The starting design was a 70-residue minibinder directed against a thioesterase from Deferribacter, or possibly one domain of that enzyme.

Target sequence: MKVTVEVEVRYGDLDTYGHVNNVMFFRYFEVARTKAFKKDFLELMKDGVFILVVKAECEYKKPINFIDKVYVTMEVIDIGNTSFTISYTLHDNNGTIFAIGKTVMVTYDNKTNKPIKIPEKFLKIIKG

Starting design: EELFKIRVEADKNYEVLFFTPDKGPAVKIFKSKDGKIRRVEFERDAPFAGSDNFMDILEIAFEEFKKIFQ

Folding the sequences together gives this model.
């Protein structure tokens, strides 16, 4: 599964030099996940299943300015039994790469607070 | 009471802040000698019940980074 979404740089995301604060890059990864999976996450939550970040990383290549067009391309690059890994690229869709990131996600039963096997309906979505 | 530990290590390329809470995720922030953050890593040892506080922990770690390197 691979998708590209546009993210909005907001004035509140910026430092005093007009660059997006580095922590916000992880927020942009989260926005991409939400845009791609919102319906699926809501259906899982009805069944008491949450998807949590257990590992994340970001490698910063170039600052993002307020006027930049920012896209997140995310791809599911690895699928385990209870976990899956997403790769992210922040870019301007014009040859600039701002950052590269990864998150490891785990599916949890929120009543038992334990990892569970990725539900089959969701597994089909992330494989596609 | 010790809610988290902060450790800074340096080599010839990077200064690395290690943010290690007593329970919960560890964060590493890699800063090059010119002051730019080059890489951030987050890893939790145990799952959380009920919610994802990933961004809150990162924000705390970045605030501690600013206190040390500003």
């Amino acid at each position: 599964m691979k998708v590209t979404v546009e993210v909005e740089v907001r004035y509140g995301d910026l430092d005093t030099y007009g660059h997006v604060n580095n922590v916000m890059f992880f927020r942009y990864f989260e926005v991409a996940r939400t845009k791609a999976f919102k319906k699926d996450f809501l259906e899982l939550m009805k069944d008491g299943v949450f998807i949590l970040v257990v590992k994340a990383e970001c490698e910063y290549k170039k600052p993002i300015n307020f006027i930049d067009k920012v896209y997140v391309t995310m791809e599911v690059i690895d699928i385990g039994n209870t976990s899956f890994t997403i790769s992210y690229t922040l870019h301007d869709n014009n040859g600039t790469i701002f950052a590269i990131g990864k998150t490891v996600m785990v599916t949890y039963d929120n009543k038992t607070n334990k990892p569970i096997k990725i539900p089959e309906k969701f597994l089909k979505i992330i494989k596609g | 009471e010790e809610l988290f530990k902060i450790r800074v290590e340096a080599d010839k390329n990077y200064e690395v802040l290690f943010f290690t809470p007593d329970k919960g995720p560890a964060v590493k922030i890699f800063k090059s000698k010119d002051g730019k953050i080059r890489r951030v890593e987050f890893e939790r040892d145990a799952p959380f019940a009920g919610s994802d506080n990933f961004m809150d922990i990162l924000e705390i770690a970045f605030e501690e980074f600013k206190k040390i390197f500003q």

All structures and changes in binding described here came from computation, not experiment. The binder's fourth strand, from Arg38 to Arg44, lay along a target strand and formed backbone hydrogen bonds with its Val54, Ala56, Cys58 and Tyr60. Alongside, the binder's helix presented Phe54, Met55, Leu58, Glu59 and Phe62, chiefly to the target helix bearing Asn22, Val23, Phe26 and Arg27. This design served as the initial baseline.

The first change, R38K, replaced a strand residue whose backbone was hydrogen-bonded to the target's Tyr60. Grafting it onto the baseline left the predicted grip essentially unchanged. Lysine kept the bond, as expected of a main-chain interaction, and the change was not retained.

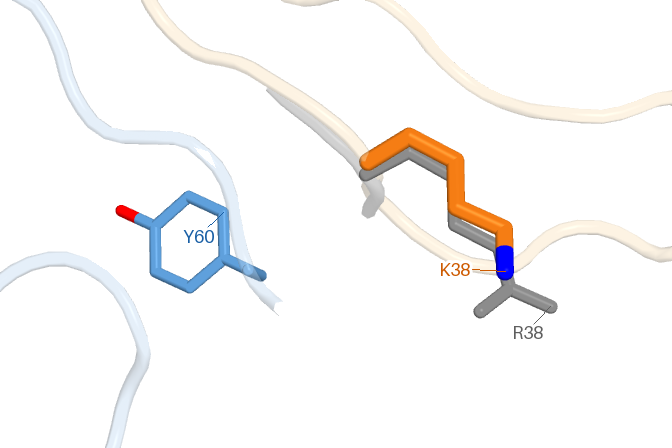
R38K beside the target's Tyr60, with the old side chain in gray, the new one in orange and target residues in blue. Each close-up shows one of several predicted models, with close polar atoms joined by dashes; a bond that most other predictions lack is treated as absent in the text.

R39W/F42D altered an arginine paired with the target's Glu57 and a phenylalanine resting against its Val53 to Ala56. With these changes, predicted binding fell sharply, and no reliable pose emerged. Losing a salt bridge and placing a carboxylate on a largely nonpolar surface could each have contributed.

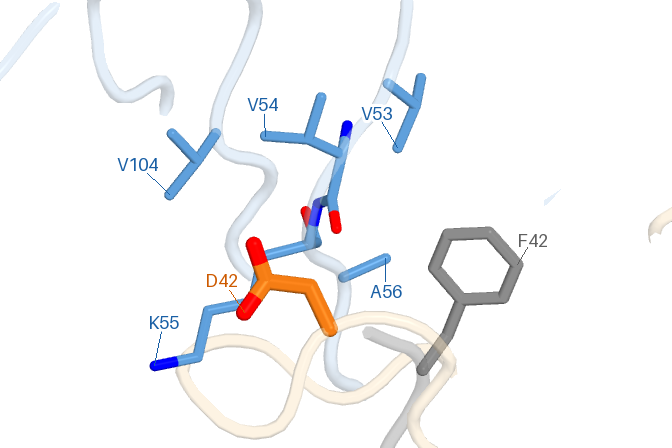
F42D overlaid on the baseline pose, with the target's Val53 to Ala56 and Val104.

E41D/M55L shortened an acid lying near the target's Glu57 and replaced a methionine touching its Val23, Phe26 and Arg27. The modelled hold on the target loosened. Asp41 remained near the like charge, while Leu55 lost the target's Val23, which the binder's Leu58 picked up. These modest shifts did not clearly explain the decline.

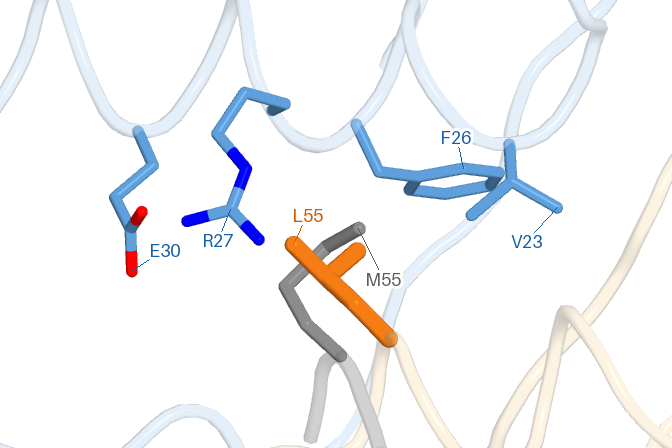
M55L with the target's Val23, Phe26, Arg27 and Glu30.

In R44I/L58V, the original arginine touched the target's Val54 and bonded to the backbone of its Val53, and the leucine lay against its Phe26. Binding was predicted to be poorer. Ile44 kept the main-chain pairing but could not supply the side-chain hydrogen bond, a plausible cost. Val58 touched both Val23 and Phe26 of the target, and its share in the result could not be separated.

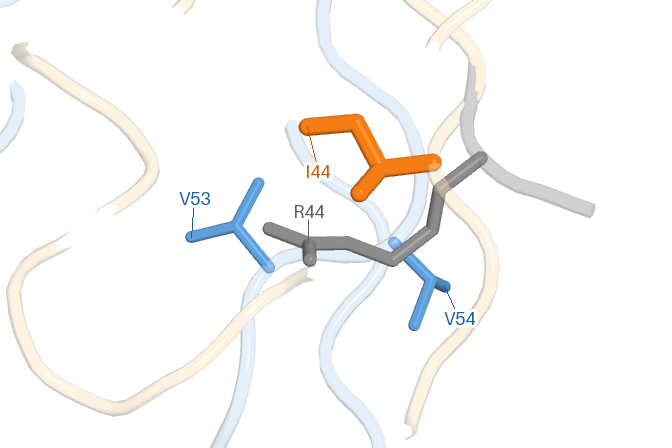
R44I with the target's Val53 and Val54.

E59K/F62L changed two binder helix residues: Glu59 touched the target's Val23 and formed a salt bridge with its Arg27, and Phe62 covered its Asn22 and Val23. Relative to the baseline, the pair greatly weakened the predicted association. Both new side chains only grazed Val23. A positive charge near the target's arginine and the loss of a broad aromatic surface probably both worked against the design.

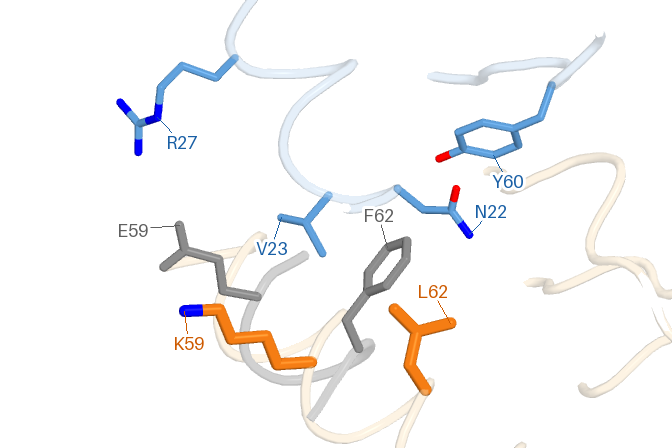
E59K/F62L with the target's Asn22, Val23, Arg27 and Tyr60.

R39K/E59Y replaced the binder's salt-bridge partners for the target's Glu57 and Arg27, respectively. The computed effect on binding was detrimental. Lys39 preserved its bridge, whereas Tyr59 kept only the contact with the target's Val23, and the binder's Phe54 lost touch with Phe26. The missing charge pair was a possible cause, although neither change was tested alone.

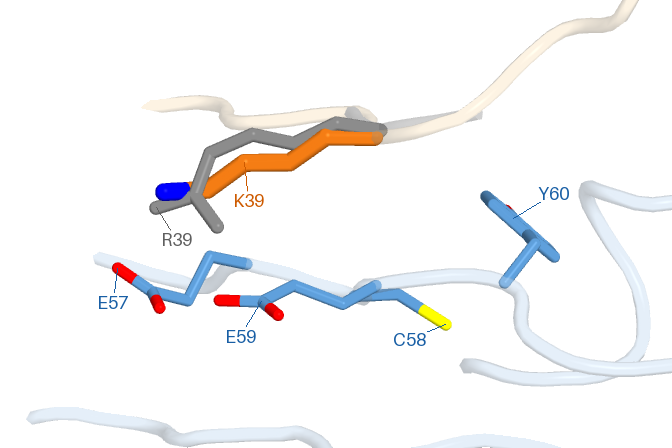
R39K with the target's Glu57, Cys58, Glu59 and Tyr60.

F54W enlarged a binder ring that sat against the target's Phe26, Val53 and Ala56. Introducing it left the modelled grip about the same. Tryptophan touched the same residues, suggesting that the site had room for extra bulk but gained little from it.

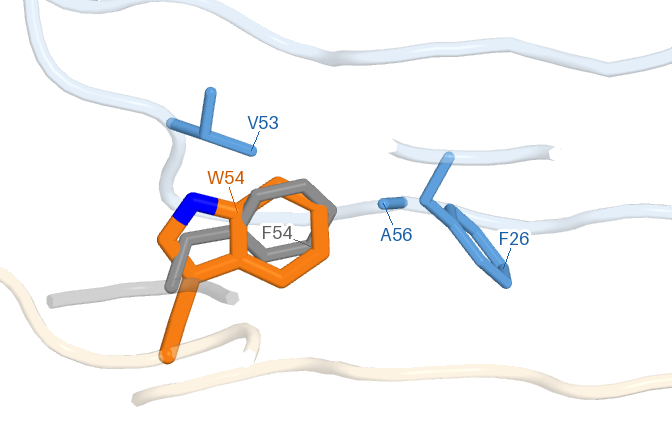
F54W with the target's Phe26, Val53 and Ala56.

M55Q put a polar side chain in place of the methionine lying across the target's Val23, Phe26 and Arg27. Predicted binding held steady. Glutamine stayed against Arg27 and formed a hydrogen bond to the Val23 backbone, which may have offset the lost nonpolar contact.

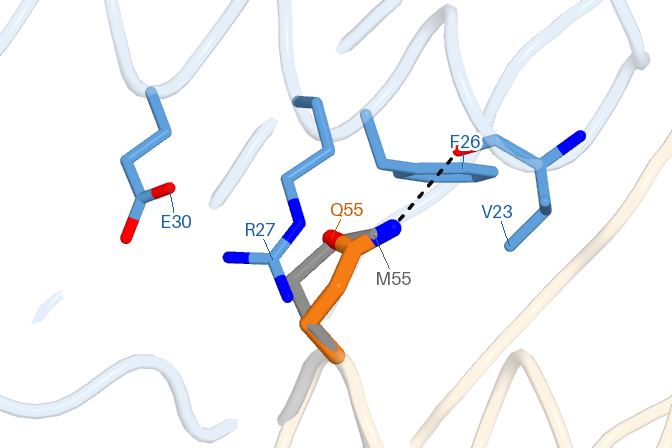
M55Q with the target's Val23, Phe26, Arg27 and Glu30.

S51D added a charge at a binder loop position with no consistent target contact. The computed hold was effectively unchanged. Aspartate likewise stayed clear of the target, which probably explained the indifference. The starting design remained the baseline.

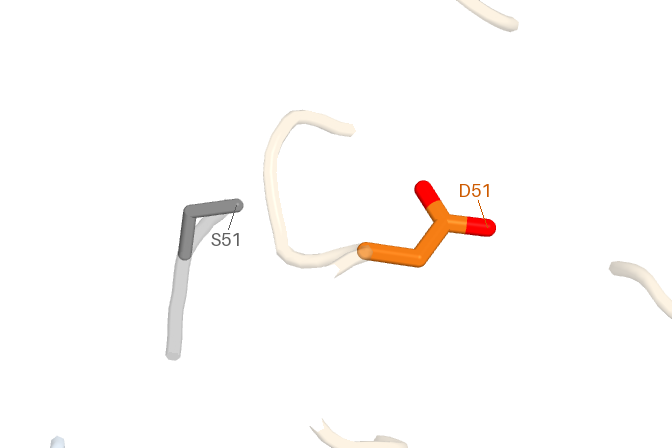
S51D with the old binder overlaid on the new pose and no target residue near enough to draw.

F42L/D45P reduced the strand side chain covering the target's Val53 to Ala56 and placed proline at a loop position that made no lasting contact. Binding was predicted to be better, and this design became the baseline. Leu42 kept the backbone bond to the target's Ala56 but lost the ring's packing, and Pro45 remained off the interface. Elsewhere, the binder's Phe48 reached the target's Val54, and its Leu58 reached Val23. Proline may have stiffened the loop, or the smaller leucine may have let it settle closer, but the gain could be assigned only to the pair.

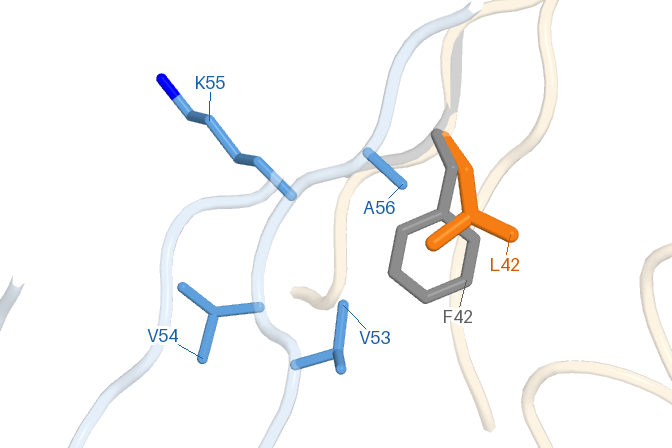
F42L with the target's Val53, Val54, Lys55 and Ala56.

R38K/M55L revisited the binder residue bonded to the target's Tyr60 and the methionine on its Val23, Phe26 and Arg27. Relative to the new baseline, the predicted association was scarcely altered. The backbone bond persisted, and Leu55 again gave up Val23. This tolerance hinted that E41D had been the costly part of E41D/M55L, although the baselines differed.

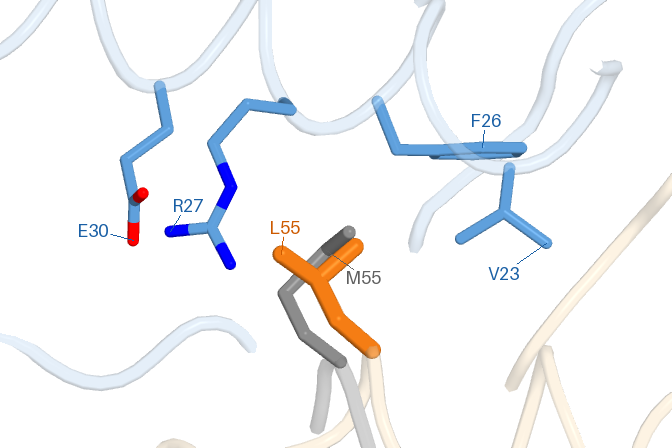
M55L on the new baseline, with the target's Val23, Phe26, Arg27 and Glu30.

I37Q/E43Q replaced an isoleucine touching the target's Tyr60 and a glutamate that, in this baseline, formed a salt bridge with its Lys55. The effect on predicted binding was unfavorable. Gln37 made no stable contact, and Gln43 merely brushed the target's Val54 and Lys55. New contacts from the binder's Arg38 to Asn22 and Tyr60 apparently did not compensate for losing both a nonpolar contact and a charge pair.

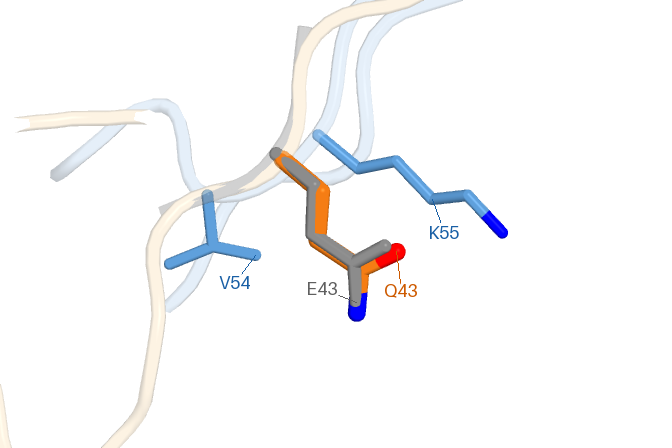
E43Q with the target's Val54 and Lys55.

K33L/E59N changed a binder loop lysine away from the interface and a glutamate that by now only skimmed the target's Val23. The modelled grip stayed much as it was. Leu33 remained out of contact, and Asn59 skimmed the same valine. Since this baseline lacked the bridge to the target's Arg27, there was presumably little to lose.

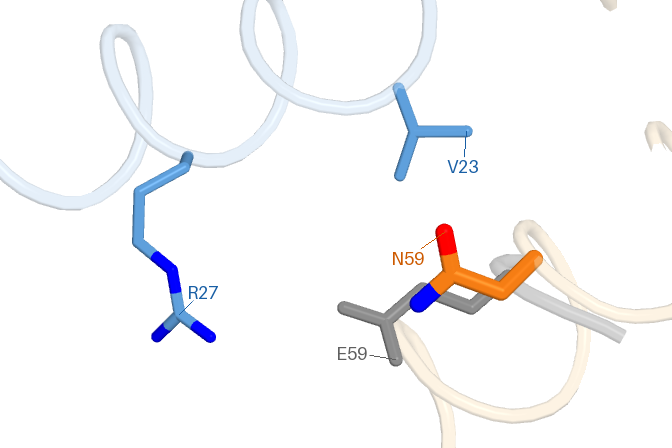
E59N with the target's Val23 and Arg27.

V40D/L42N targeted a valine nestled against the target's Phe26 and Tyr60 and the leucine backbone-bonded to its Ala56. Predicted binding dropped steeply, and the binder could not be placed with confidence. Both side chains had pointed toward a largely hydrophobic surface, where polar groups would probably shed water without finding replacement partners.

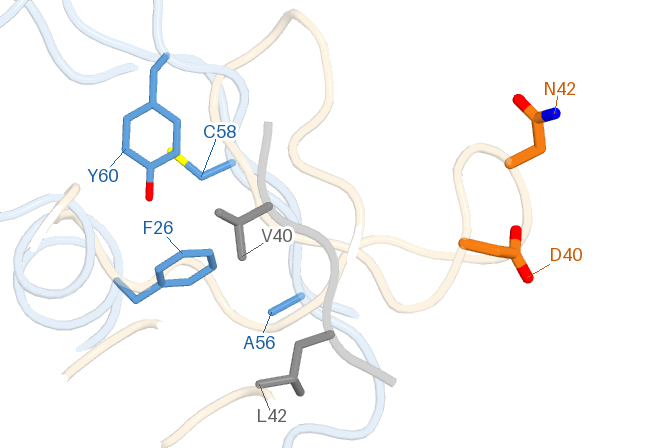
V40D/L42N overlaid on the baseline pose, with the target's Phe26, Ala56, Cys58 and Tyr60.

F54E introduced an acid where the binder's ring touched the target's Phe26, Val53 and Ala56. With this change, the predicted hold tightened, and the design became the baseline. Glu54 retained Val53 and formed a salt bridge with the target's Arg33, despite the nearby negative charge of its Glu30. The binder's Glu59 also regained its bridge to Arg27. Together with the neutral result for tryptophan, this suggested that a position apparently suited to aromatics was better used to reach a neighboring charge.

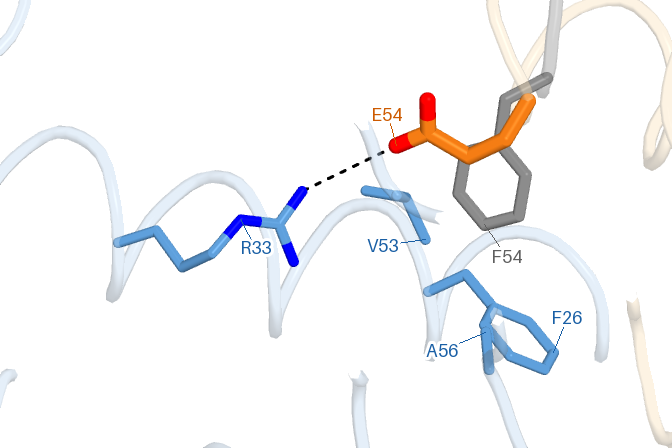
F54E with the target's Phe26, Arg33, Val53 and Ala56.

V40T/R44Q altered the valine on the target's Phe26 and Tyr60 and the arginine that lay along its Leu52 and Val54 while bonding to the Val53 backbone. Binding was predicted to be far poorer, with no dependable pose. Threonine resembles valine in shape but would bring a hydroxyl into a nonpolar site, and glutamine lacks arginine's reach. Either could have undermined the strand pairing.

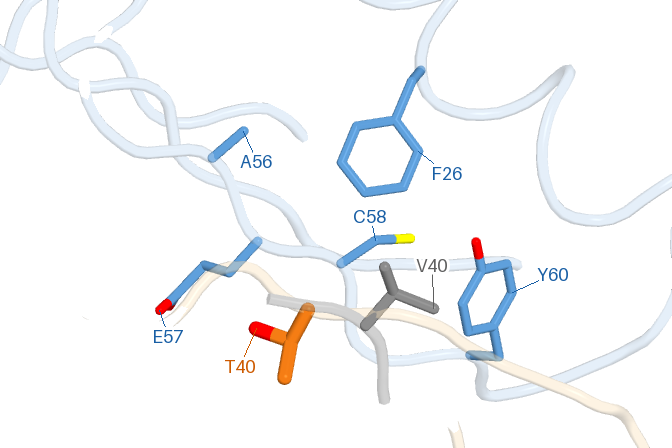
V40T overlaid on the baseline pose, with the target's Phe26, Ala56, Glu57, Cys58 and Tyr60.

F48Y/M55L changed a loop phenylalanine touching the target's Leu52, Val54 and Val106 and the methionine now resting on its Phe26 and Arg27. The pair did not appreciably alter the predicted association and was not retained. Tyr48 additionally reached the target's Pro115, and Leu55 its Glu30, but these peripheral contacts seemingly added little.

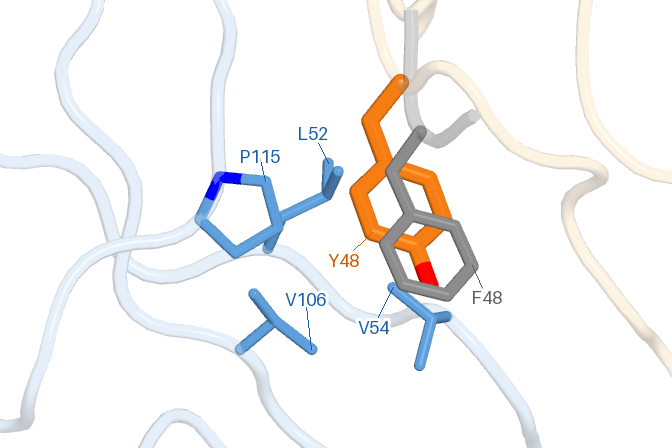
F48Y with the target's Leu52, Val54, Val106 and Pro115.

The best design overall therefore carried F42L/D45P/F54E. It had a confidently modelled interface and was predicted to bind better than the starting design.

Final design: EELFKIRVEADKNYEVLFFTPDKGPAVKIFKSKDGKIRRVELERPAPFAGSDNEMDILEIAFEEFKKIFQ

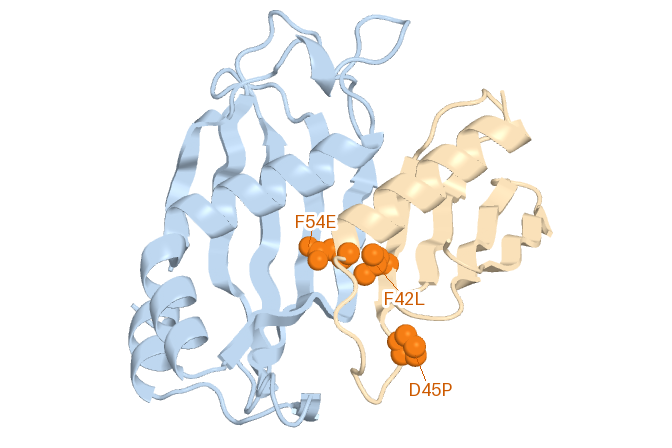
The final complex, with the target in pale blue, the binder in pale orange and the side chains differing from the start as orange spheres.

For this target, the predictions favored a binder strand paired with the backbone from Val54 to Tyr60. On the binder, they favored nonpolar side chains at positions 40 and 42, with leucine sufficient at 42 alongside Pro45. The best design also kept Ile37 against the target's Tyr60, Phe48 on its Leu52, Val54 and Val106, Leu58 on its Phe26, and Phe62 on its Asn22 and Val23. Binder Arg44 supplied a hydrogen bond to the Val53 backbone, while positions 38 and 55 tolerated the substitutions tried.

Around this core, the predictions favored complementary charges: binder Glu54 for the target's Arg33, Glu43 for its Lys55, Arg39 for its Glu57 and Glu59 and, less consistently, binder Glu59 for its Arg27. Only the benefit of Glu54 was isolated by a single change. The features to avoid, all inferred from paired changes, were polar residues at binder positions 40 or 42, the loss of Arg44, the joint loss of Ile37 and Glu43, and a positive charge at 59 combined with a smaller side chain at 62.